Student: The target is an HMA domain-containing protein from Actinomycetes.

Target sequence: MITVAYSLVAYRIAGLSPETCGHCLAAIKSELIQVPGVVGVEVDPAEGRVSVLTDGPVGEEQVRVAVEAAGCAVADS

Starting minibinder: SNFSEKELQRKFRDIMTDFMTEYRRIVRRLGVDPDVSFRATAVQDDNGLRVSTSLPLGTDSPEARRELEALYEEHAARLYALANQ

A model of the two together, with the target as the first chain:
Amino acid sequence: MITVAYSLVAYRIAGLSPETCGHCLAAIKSELIQVPGVVGVEVDPAEGRVSVLTDGPVGEEQVRVAVEAAGCAVADS
Amino acid sequence: SNFSEKELQRKFRDIMTDFMTEYRRIVRRLGVDPDVSFRATAVQDDNGLRVSTSLPLGTDSPEARRELEALYEEHAARLYALANQ
């Protein structure tokens, strides 16, 4: 028996903008992809968003910690 | 259908990634900020492959709801089609 489950969630990131440098964008991707369960990351500086594709349980706190490690924070709105 | 675990994972990941890309294009074009998650699961056993999907979606924009639901239906159909191979 094979079981596969995927979930996609979008997060707002404070400080992410079109002016965010490529190094910072790469750092955000690198930190998020290291979170257990994360299998895809897309960063949208124009919209200040990060989309996270997961194949296991991943919560907002885990995403926030990873973004903070890269120097950004998840927006609370 | 007789997918290996890796093949099923890749097929699901590809479709979910396509959704992620197109979702961003829609929200950017419409200038909206919806709460979106797209969930997909599959179970493959001796009886075949069963797929289920959902789109928990929070938005006050009728246009965003319409476009995101259409995107969901398109990608969900691709996932369900795997069960018919």

Tutor: These effects are computational: structures and outcomes alike come from prediction, not from an assay.

Student: Does the replacement F3E make the binder stick better to the target?

Tutor: No, it is predicted to bind worse. F3, in a binder loop, only grazes target I2, and glutamate there finds no steady partner. Elsewhere, the binder gains contacts with target V39 and I2 but loses others with target E47 and M1, so no single cause stands out. The starting design remains our baseline, the best design so far.

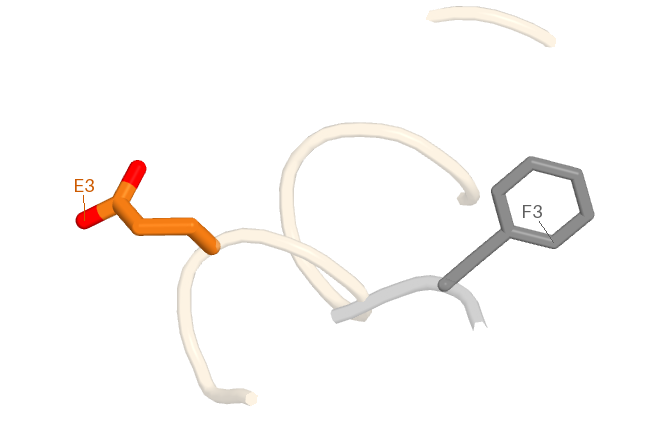
F3E, with the old binder laid onto the new pose, the old side chain gray and the new one orange; target residues, blue in close-ups, are too distant to be drawn here. The close-ups each come from a single predicted structure, whose polar contacts are dashed; the description keeps to bonds found in a majority of the models.

Student: How do you rate L8F, in the binder's first helix?

Tutor: Harmful, most likely. Binder L8 rests against target V4, a good match of aliphatic side chains. With phenylalanine the binder cannot be placed reliably, so it is only an inference that the ring is too bulky. Leucine stays.

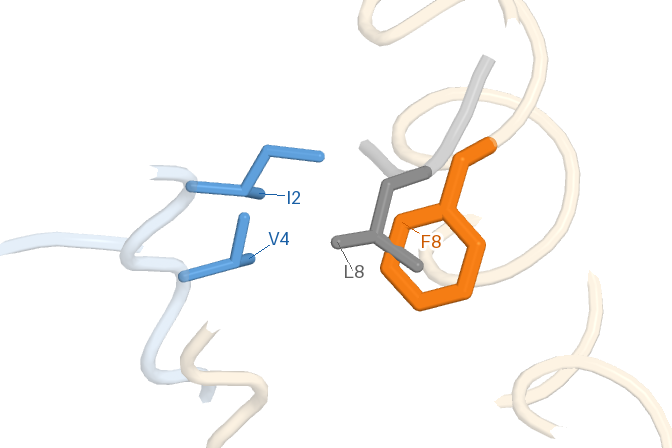
L8F in the binder, with target I2 and V4.

Student: Can I order M20V without worrying about losing binding?

Tutor: No, binding is expected to drop. From the first helix, binder M20 reaches target L8, E42 and S51, whereas valine touches only target L8. The short, branched side chain apparently cannot span the patch that a flexible methionine covers. The baseline keeps M20.

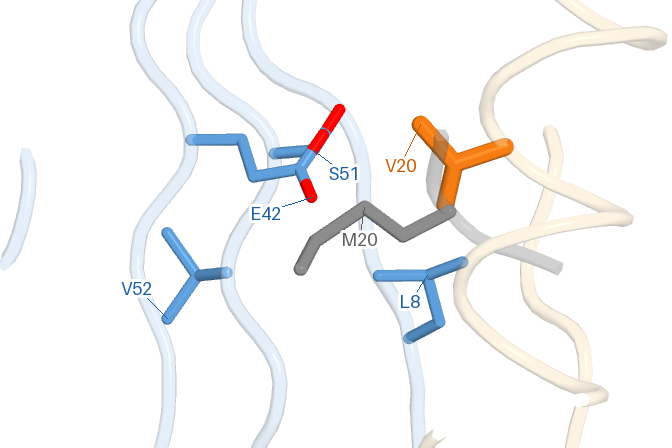
M20V, with target L8, E42, S51 and V52.

Student: Would F12Y help or hurt the interaction?

Tutor: Hurt, and badly, according to the prediction. F12, on the same binder helix, lies against target Y6, and the mutant has no dependable bound arrangement. Tyrosine adds just a hydroxyl, which suggests that this spot has no room or no hydrogen-bond partner for a polar tip. The replacement is dropped.

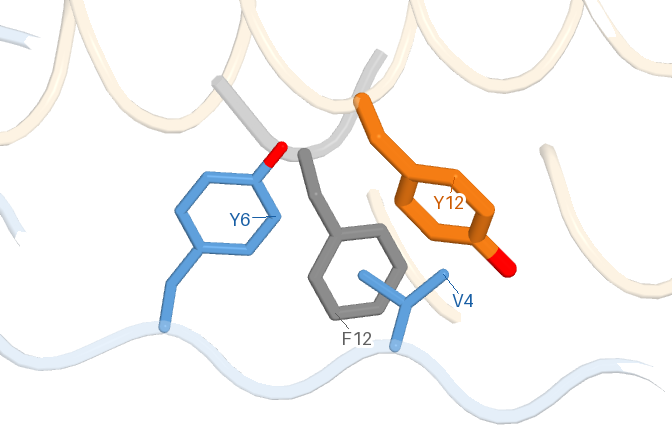
F12Y laid onto the earlier design's pose, with target V4 and Y6.

Student: Does A42M give a tighter hold on the target?

Tutor: No, it makes predicted binding far worse. A42 sits in the binder's first strand and forms a backbone hydrogen bond with target V4. Methionine has the same backbone groups, yet the complex becomes uncertain. Its longer side chain may keep the strands from coming close enough to pair. Alanine stays.

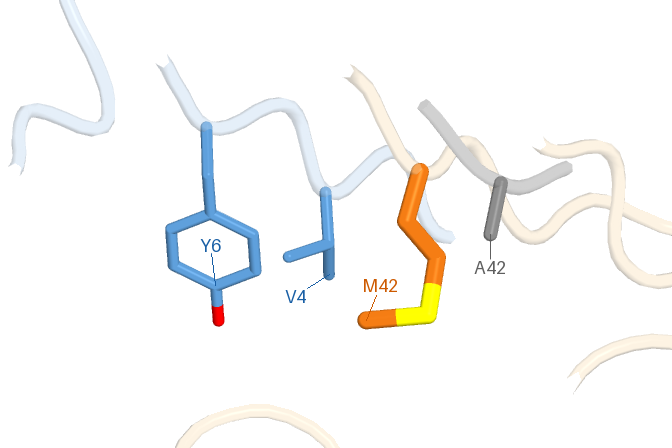
A42M, with target V4 and Y6.

Student: What is your rating of M16Y?

Tutor: Very harmful, on the computed evidence. Binder M16 extends from the first helix to target Y6, S7 and L53. Methionine can bend to fit among such neighbours, and a rigid ring with a polar end plausibly cannot, though the mutant yields no trustworthy structure to check. The baseline is unchanged.

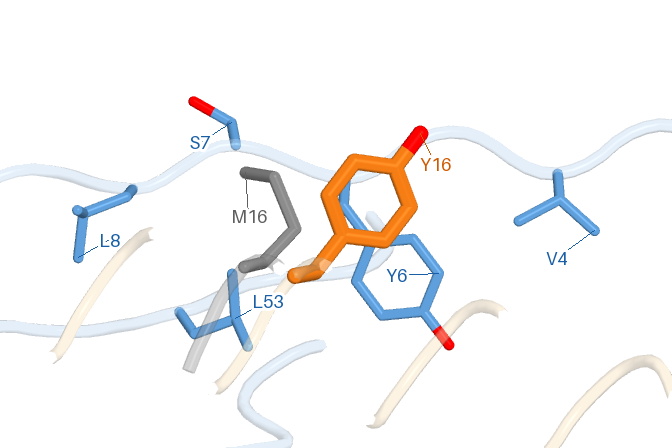
M16Y laid onto the earlier design's pose, with target V4, Y6, S7, L8 and L53.

Student: Can I use P34Q without giving up binding?

Tutor: Yes, predicted binding holds steady. Proline and glutamine alike just brush target R49 from this binder loop. Binder V36 gains contact with target V9 and A10, while binder Y23 lets go of target A10 and R49, and binder D33 stops resting against target R12. These shifts may cancel out. With no clear gain, the baseline keeps proline.

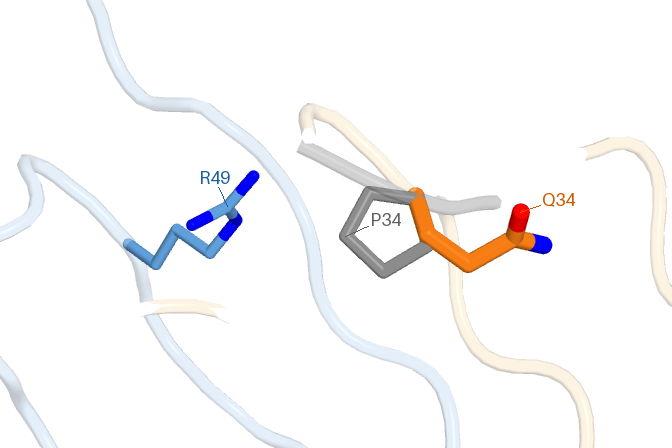
P34Q, with target R49.

Student: Would F38D help or hurt?

Tutor: Hurt, with a large predicted loss. F38, in the binder's strand, pairs backbone to backbone with target L8, and with aspartate no convincing complex emerges. The ring may support the strand in a nonpolar setting, where a small charged group would be a poor substitute. F38 is retained.

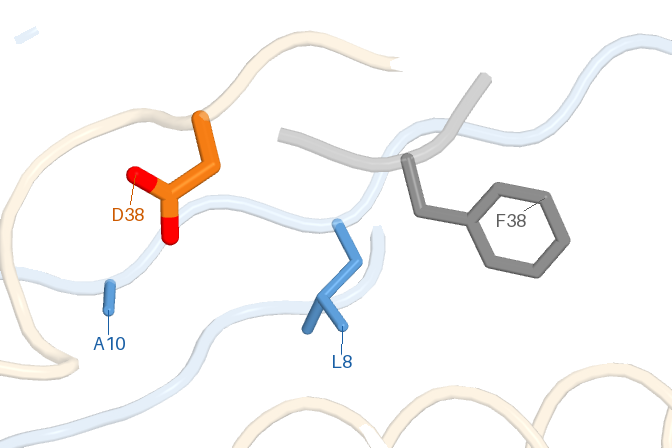
F38D laid onto the earlier design's pose, with target L8 and A10.

Student: Does combining R13M, V32A and S37A make the binder stick better?

Tutor: No, modelled binding is far worse. In the baseline, helix residue R13 leans on target Y6 and V39, loop residue V32 skims target R49, and strand residue S37 skims target L8 and V9. The mutant's placement is unresolved. Binder R13 has the most contact to lose, but the three effects cannot be separated, and none of these replacements is kept.

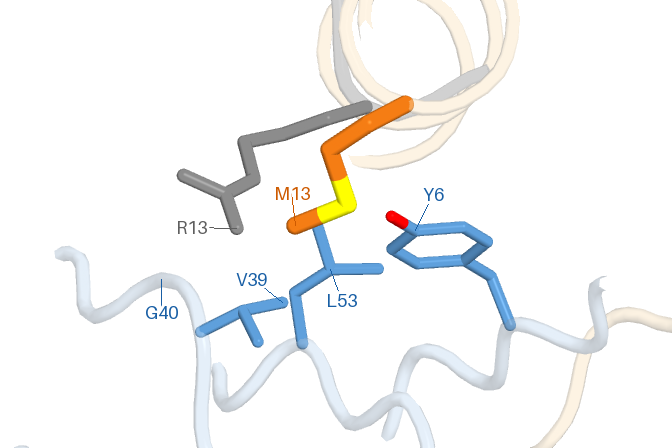
R13M laid onto the earlier design's pose, with target Y6, V39, G40 and L53.

Student: Rate S37T as a replacement on its own.

Tutor: Beneficial, the prediction says. Threonine keeps serine's faint contacts with target L8 and V9 and adds an equally faint one with target S7, while binder D33 loses its packing against target R12. That hardly explains a gain. Beta-branched residues favor strands, so threonine may steady the segment that pairs with the target. This mutant becomes the baseline.

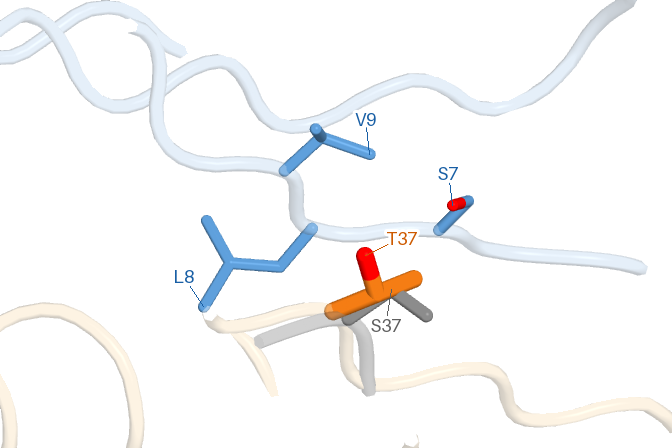
S37T, with target S7, L8 and V9.

Student: Can I add F38I without risking binding?

Tutor: No, binding is expected to fall sharply. The baseline has a backbone bond from F38 to target L8, but the mutant cannot be positioned with any certainty. Since isoleucine is nonpolar and fares badly just as aspartate does, the size or flat shape of the ring probably matters. Phenylalanine stays.

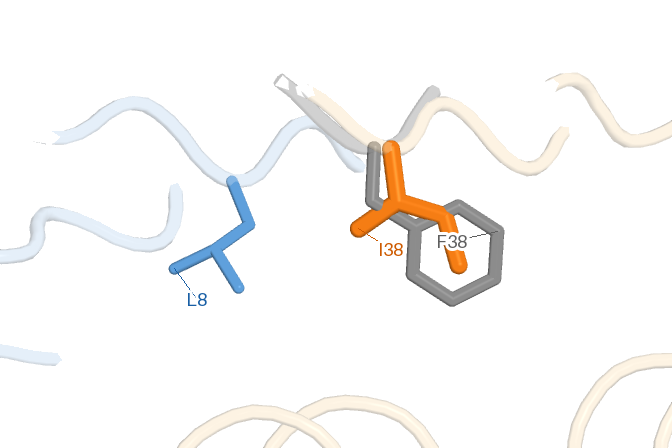
F38I, with target L8.

Student: Is A40Y a help or a hindrance to the interaction?

Tutor: A severe hindrance, as modelled. Binder A40 makes the strand's backbone hydrogen bond with target Y6. A tyrosine might seem a natural partner for that ring, but no reliable complex results. I infer that there is little space beside the paired strands. The baseline keeps alanine.

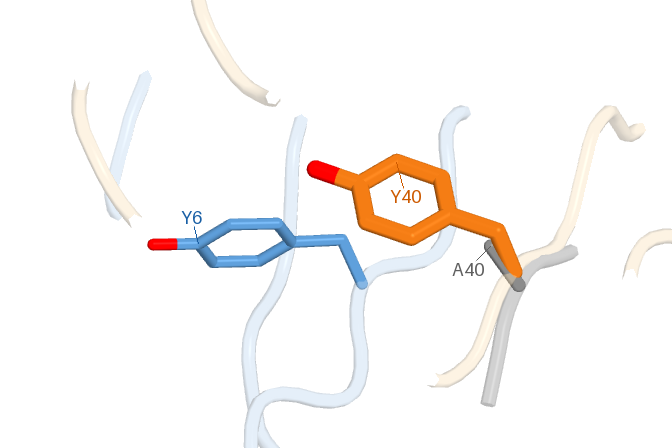
A40Y, with target Y6.

Student: Does Y23E make the binder hold on better?

Tutor: Yes, it improves predicted binding. In the current baseline, Y23 on the first helix makes only glancing contact with target A10, R49 and S51. Glutamate forms a salt bridge with target R49, and binder V27 now settles against that arginine too. A complementary charge seems to serve better than a loosely engaged ring. Y23E joins S37T in the baseline.

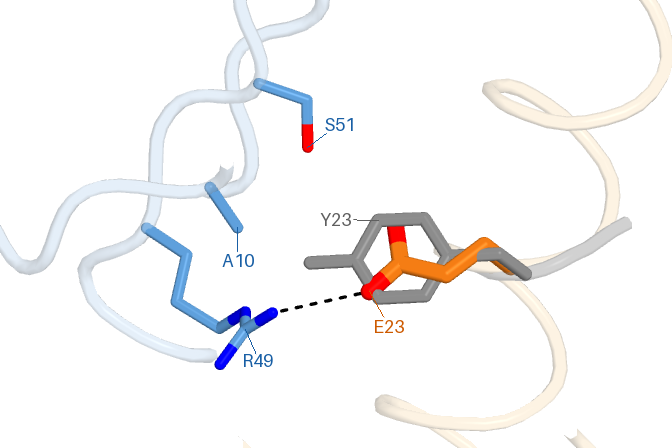
Y23E, with target A10, R49 and S51.

Student: How would you rate M16L, M20W and R28N together?

Tutor: Very harmful, going by the prediction. All three lie in the binder's first helix: M16 meets target Y6 and L53, M20 covers target L8, G40, E42 and S51, and R28 forms a salt bridge with target D44. The mutant's contacts are too uncertain to read. Leucine's branching, tryptophan's bulk or the lost charge could each be responsible, and the set is discarded.

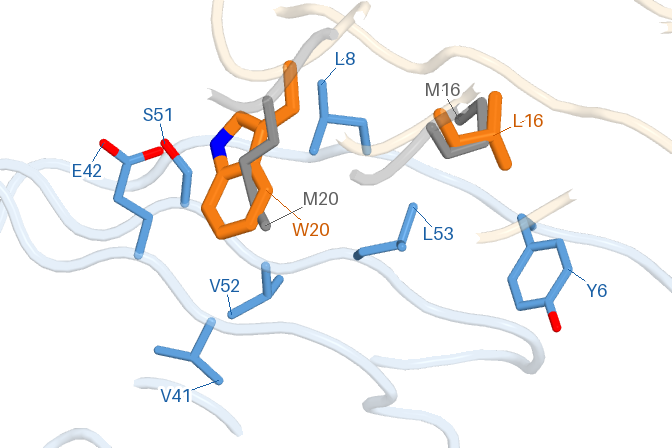
M20W and M16L, with target Y6, L8, V41, E42, S51, V52 and L53.

Student: Is A40L safe to order, as far as binding goes?

Tutor: No, a steep drop is predicted. Alanine allows the binder's strand to pair with target Y6, whereas leucine leaves the whole arrangement in doubt. An aromatic and an aliphatic side chain both fare badly here, which points to size as the problem. A40 stays.

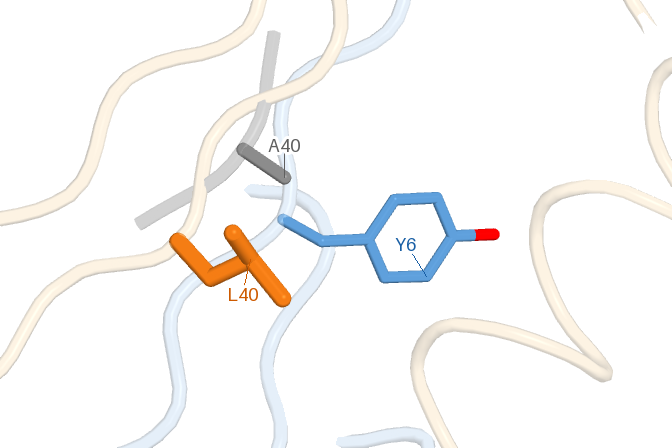
A40L laid onto the earlier design's pose, with target Y6.

Student: Would F12M, D33S and V43E together help or hurt?

Tutor: Help, by the computed result. In the binder's helix, M12 keeps phenylalanine's contacts with target V4 and Y6, consistent with a site that accepts nonpolar side chains. In the loop, D33 had salt bridges with target R12 and R49. Serine instead makes a backbone hydrogen bond to target R12, bonds to the backbone of target E47 and nestles against target R49. In the strand, V43 rested on target M1, while glutamate only skirts target M1, I2 and T3.

Elsewhere, binder Q9 gains contact with target V4 and binder R13 bonds to the backbone of target V39, while binder R24 and V27 lose packing against target D44 and E47, respectively. The new hydrogen bonds may outweigh the losses, but no replacement can take the credit alone. All three enter the baseline.

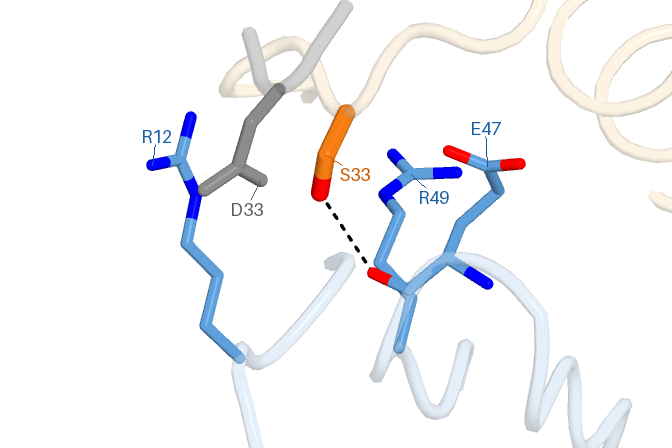
D33S, with target R12, E47 and R49.

Student: Does a mutant with Q9W, V36R and E43Y stick better?

Tutor: No, it is predicted to bind far worse. Q9, in the binder's helix, touches target V4 and has a backbone hydrogen bond to target Y6. In the binder's strand, V36 pairs with target A10, and E43 lightly meets the target's first residues. The mutant has no well-defined binding position. Added bulk, or a positive charge near the target's arginines, might be to blame, but neither is isolated. The baseline stands.

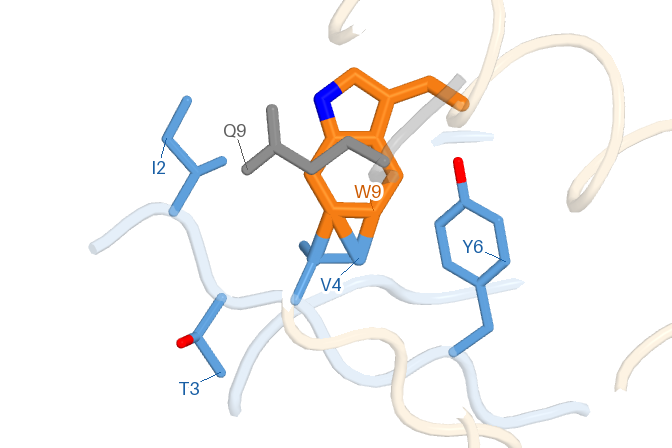
Q9W, with target I2, T3, V4 and Y6.

Student: How does F38S rate?

Tutor: Strongly harmful, in the prediction. The binder sits differently on the target, with S38 bonded to the backbone of target A10 where F38 paired with target L8. This suggests that the ring helps hold the strands in register, a job that aspartate, isoleucine and serine all seem unable to do. F38 is kept.

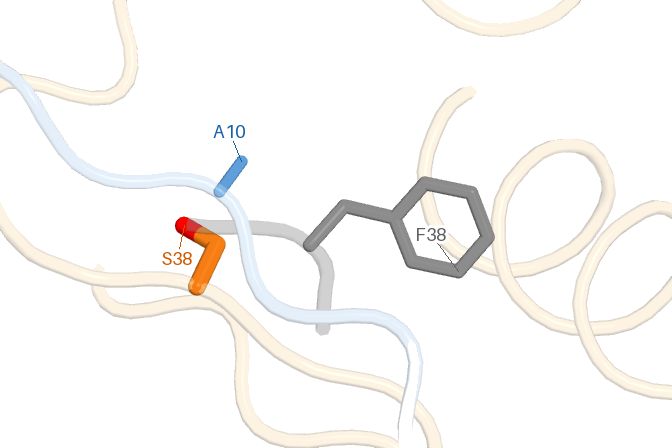
F38S, with the old binder laid onto the new pose and target A10 drawn.

Student: Which design ranks highest overall?

Tutor: The one carrying F12M, Y23E, D33S, S37T and V43E. Its predicted binding is far better than the starting design's, and its interface is modelled with confidence.

Final sequence: SNFSEKELQRKMRDIMTDFMTEERRIVRRLGVSPDVTFRATAEQDDNGLRVSTSLPLGTDSPEARRELEALYEEHAARLYALANQ

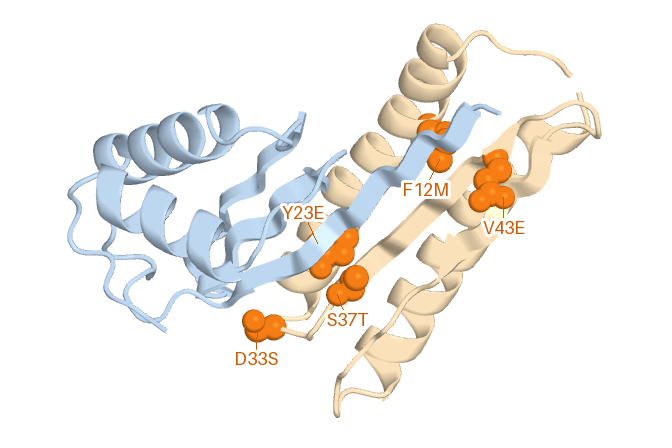
The whole final complex, with the target pale blue, the binder pale orange and the side chains that differ from the start as orange spheres.

Student: What does this target want from a binder?

Tutor: The predictions favor a strand that pairs with the target's own, joining the backbones of binder V36, F38, A40, A42 and Q44 to target A10, L8, Y6, V4 and I2. Side chains still matter along it: phenylalanine at 38, small alanines at 40 and 42, and threonine over serine at 37.

They also favor a helix that covers target V4, Y6, L8 and L53 with nonpolar side chains: leucine at binder position 8, methionine or phenylalanine at 12, and flexible methionines at 16 and 20. Further along, charges match, with binder E23 meeting target R49 and binder R24 meeting target E42. The loop around binder S33 adds hydrogen bonds to target R12, E47 and R49, though that serine is supported only as part of a combination.

The predictions argue against bulk at binder positions 40 and 42, losing the ring at 38, tyrosine at 12 or 16, phenylalanine at 8, valine at 20 and glutamate at 3.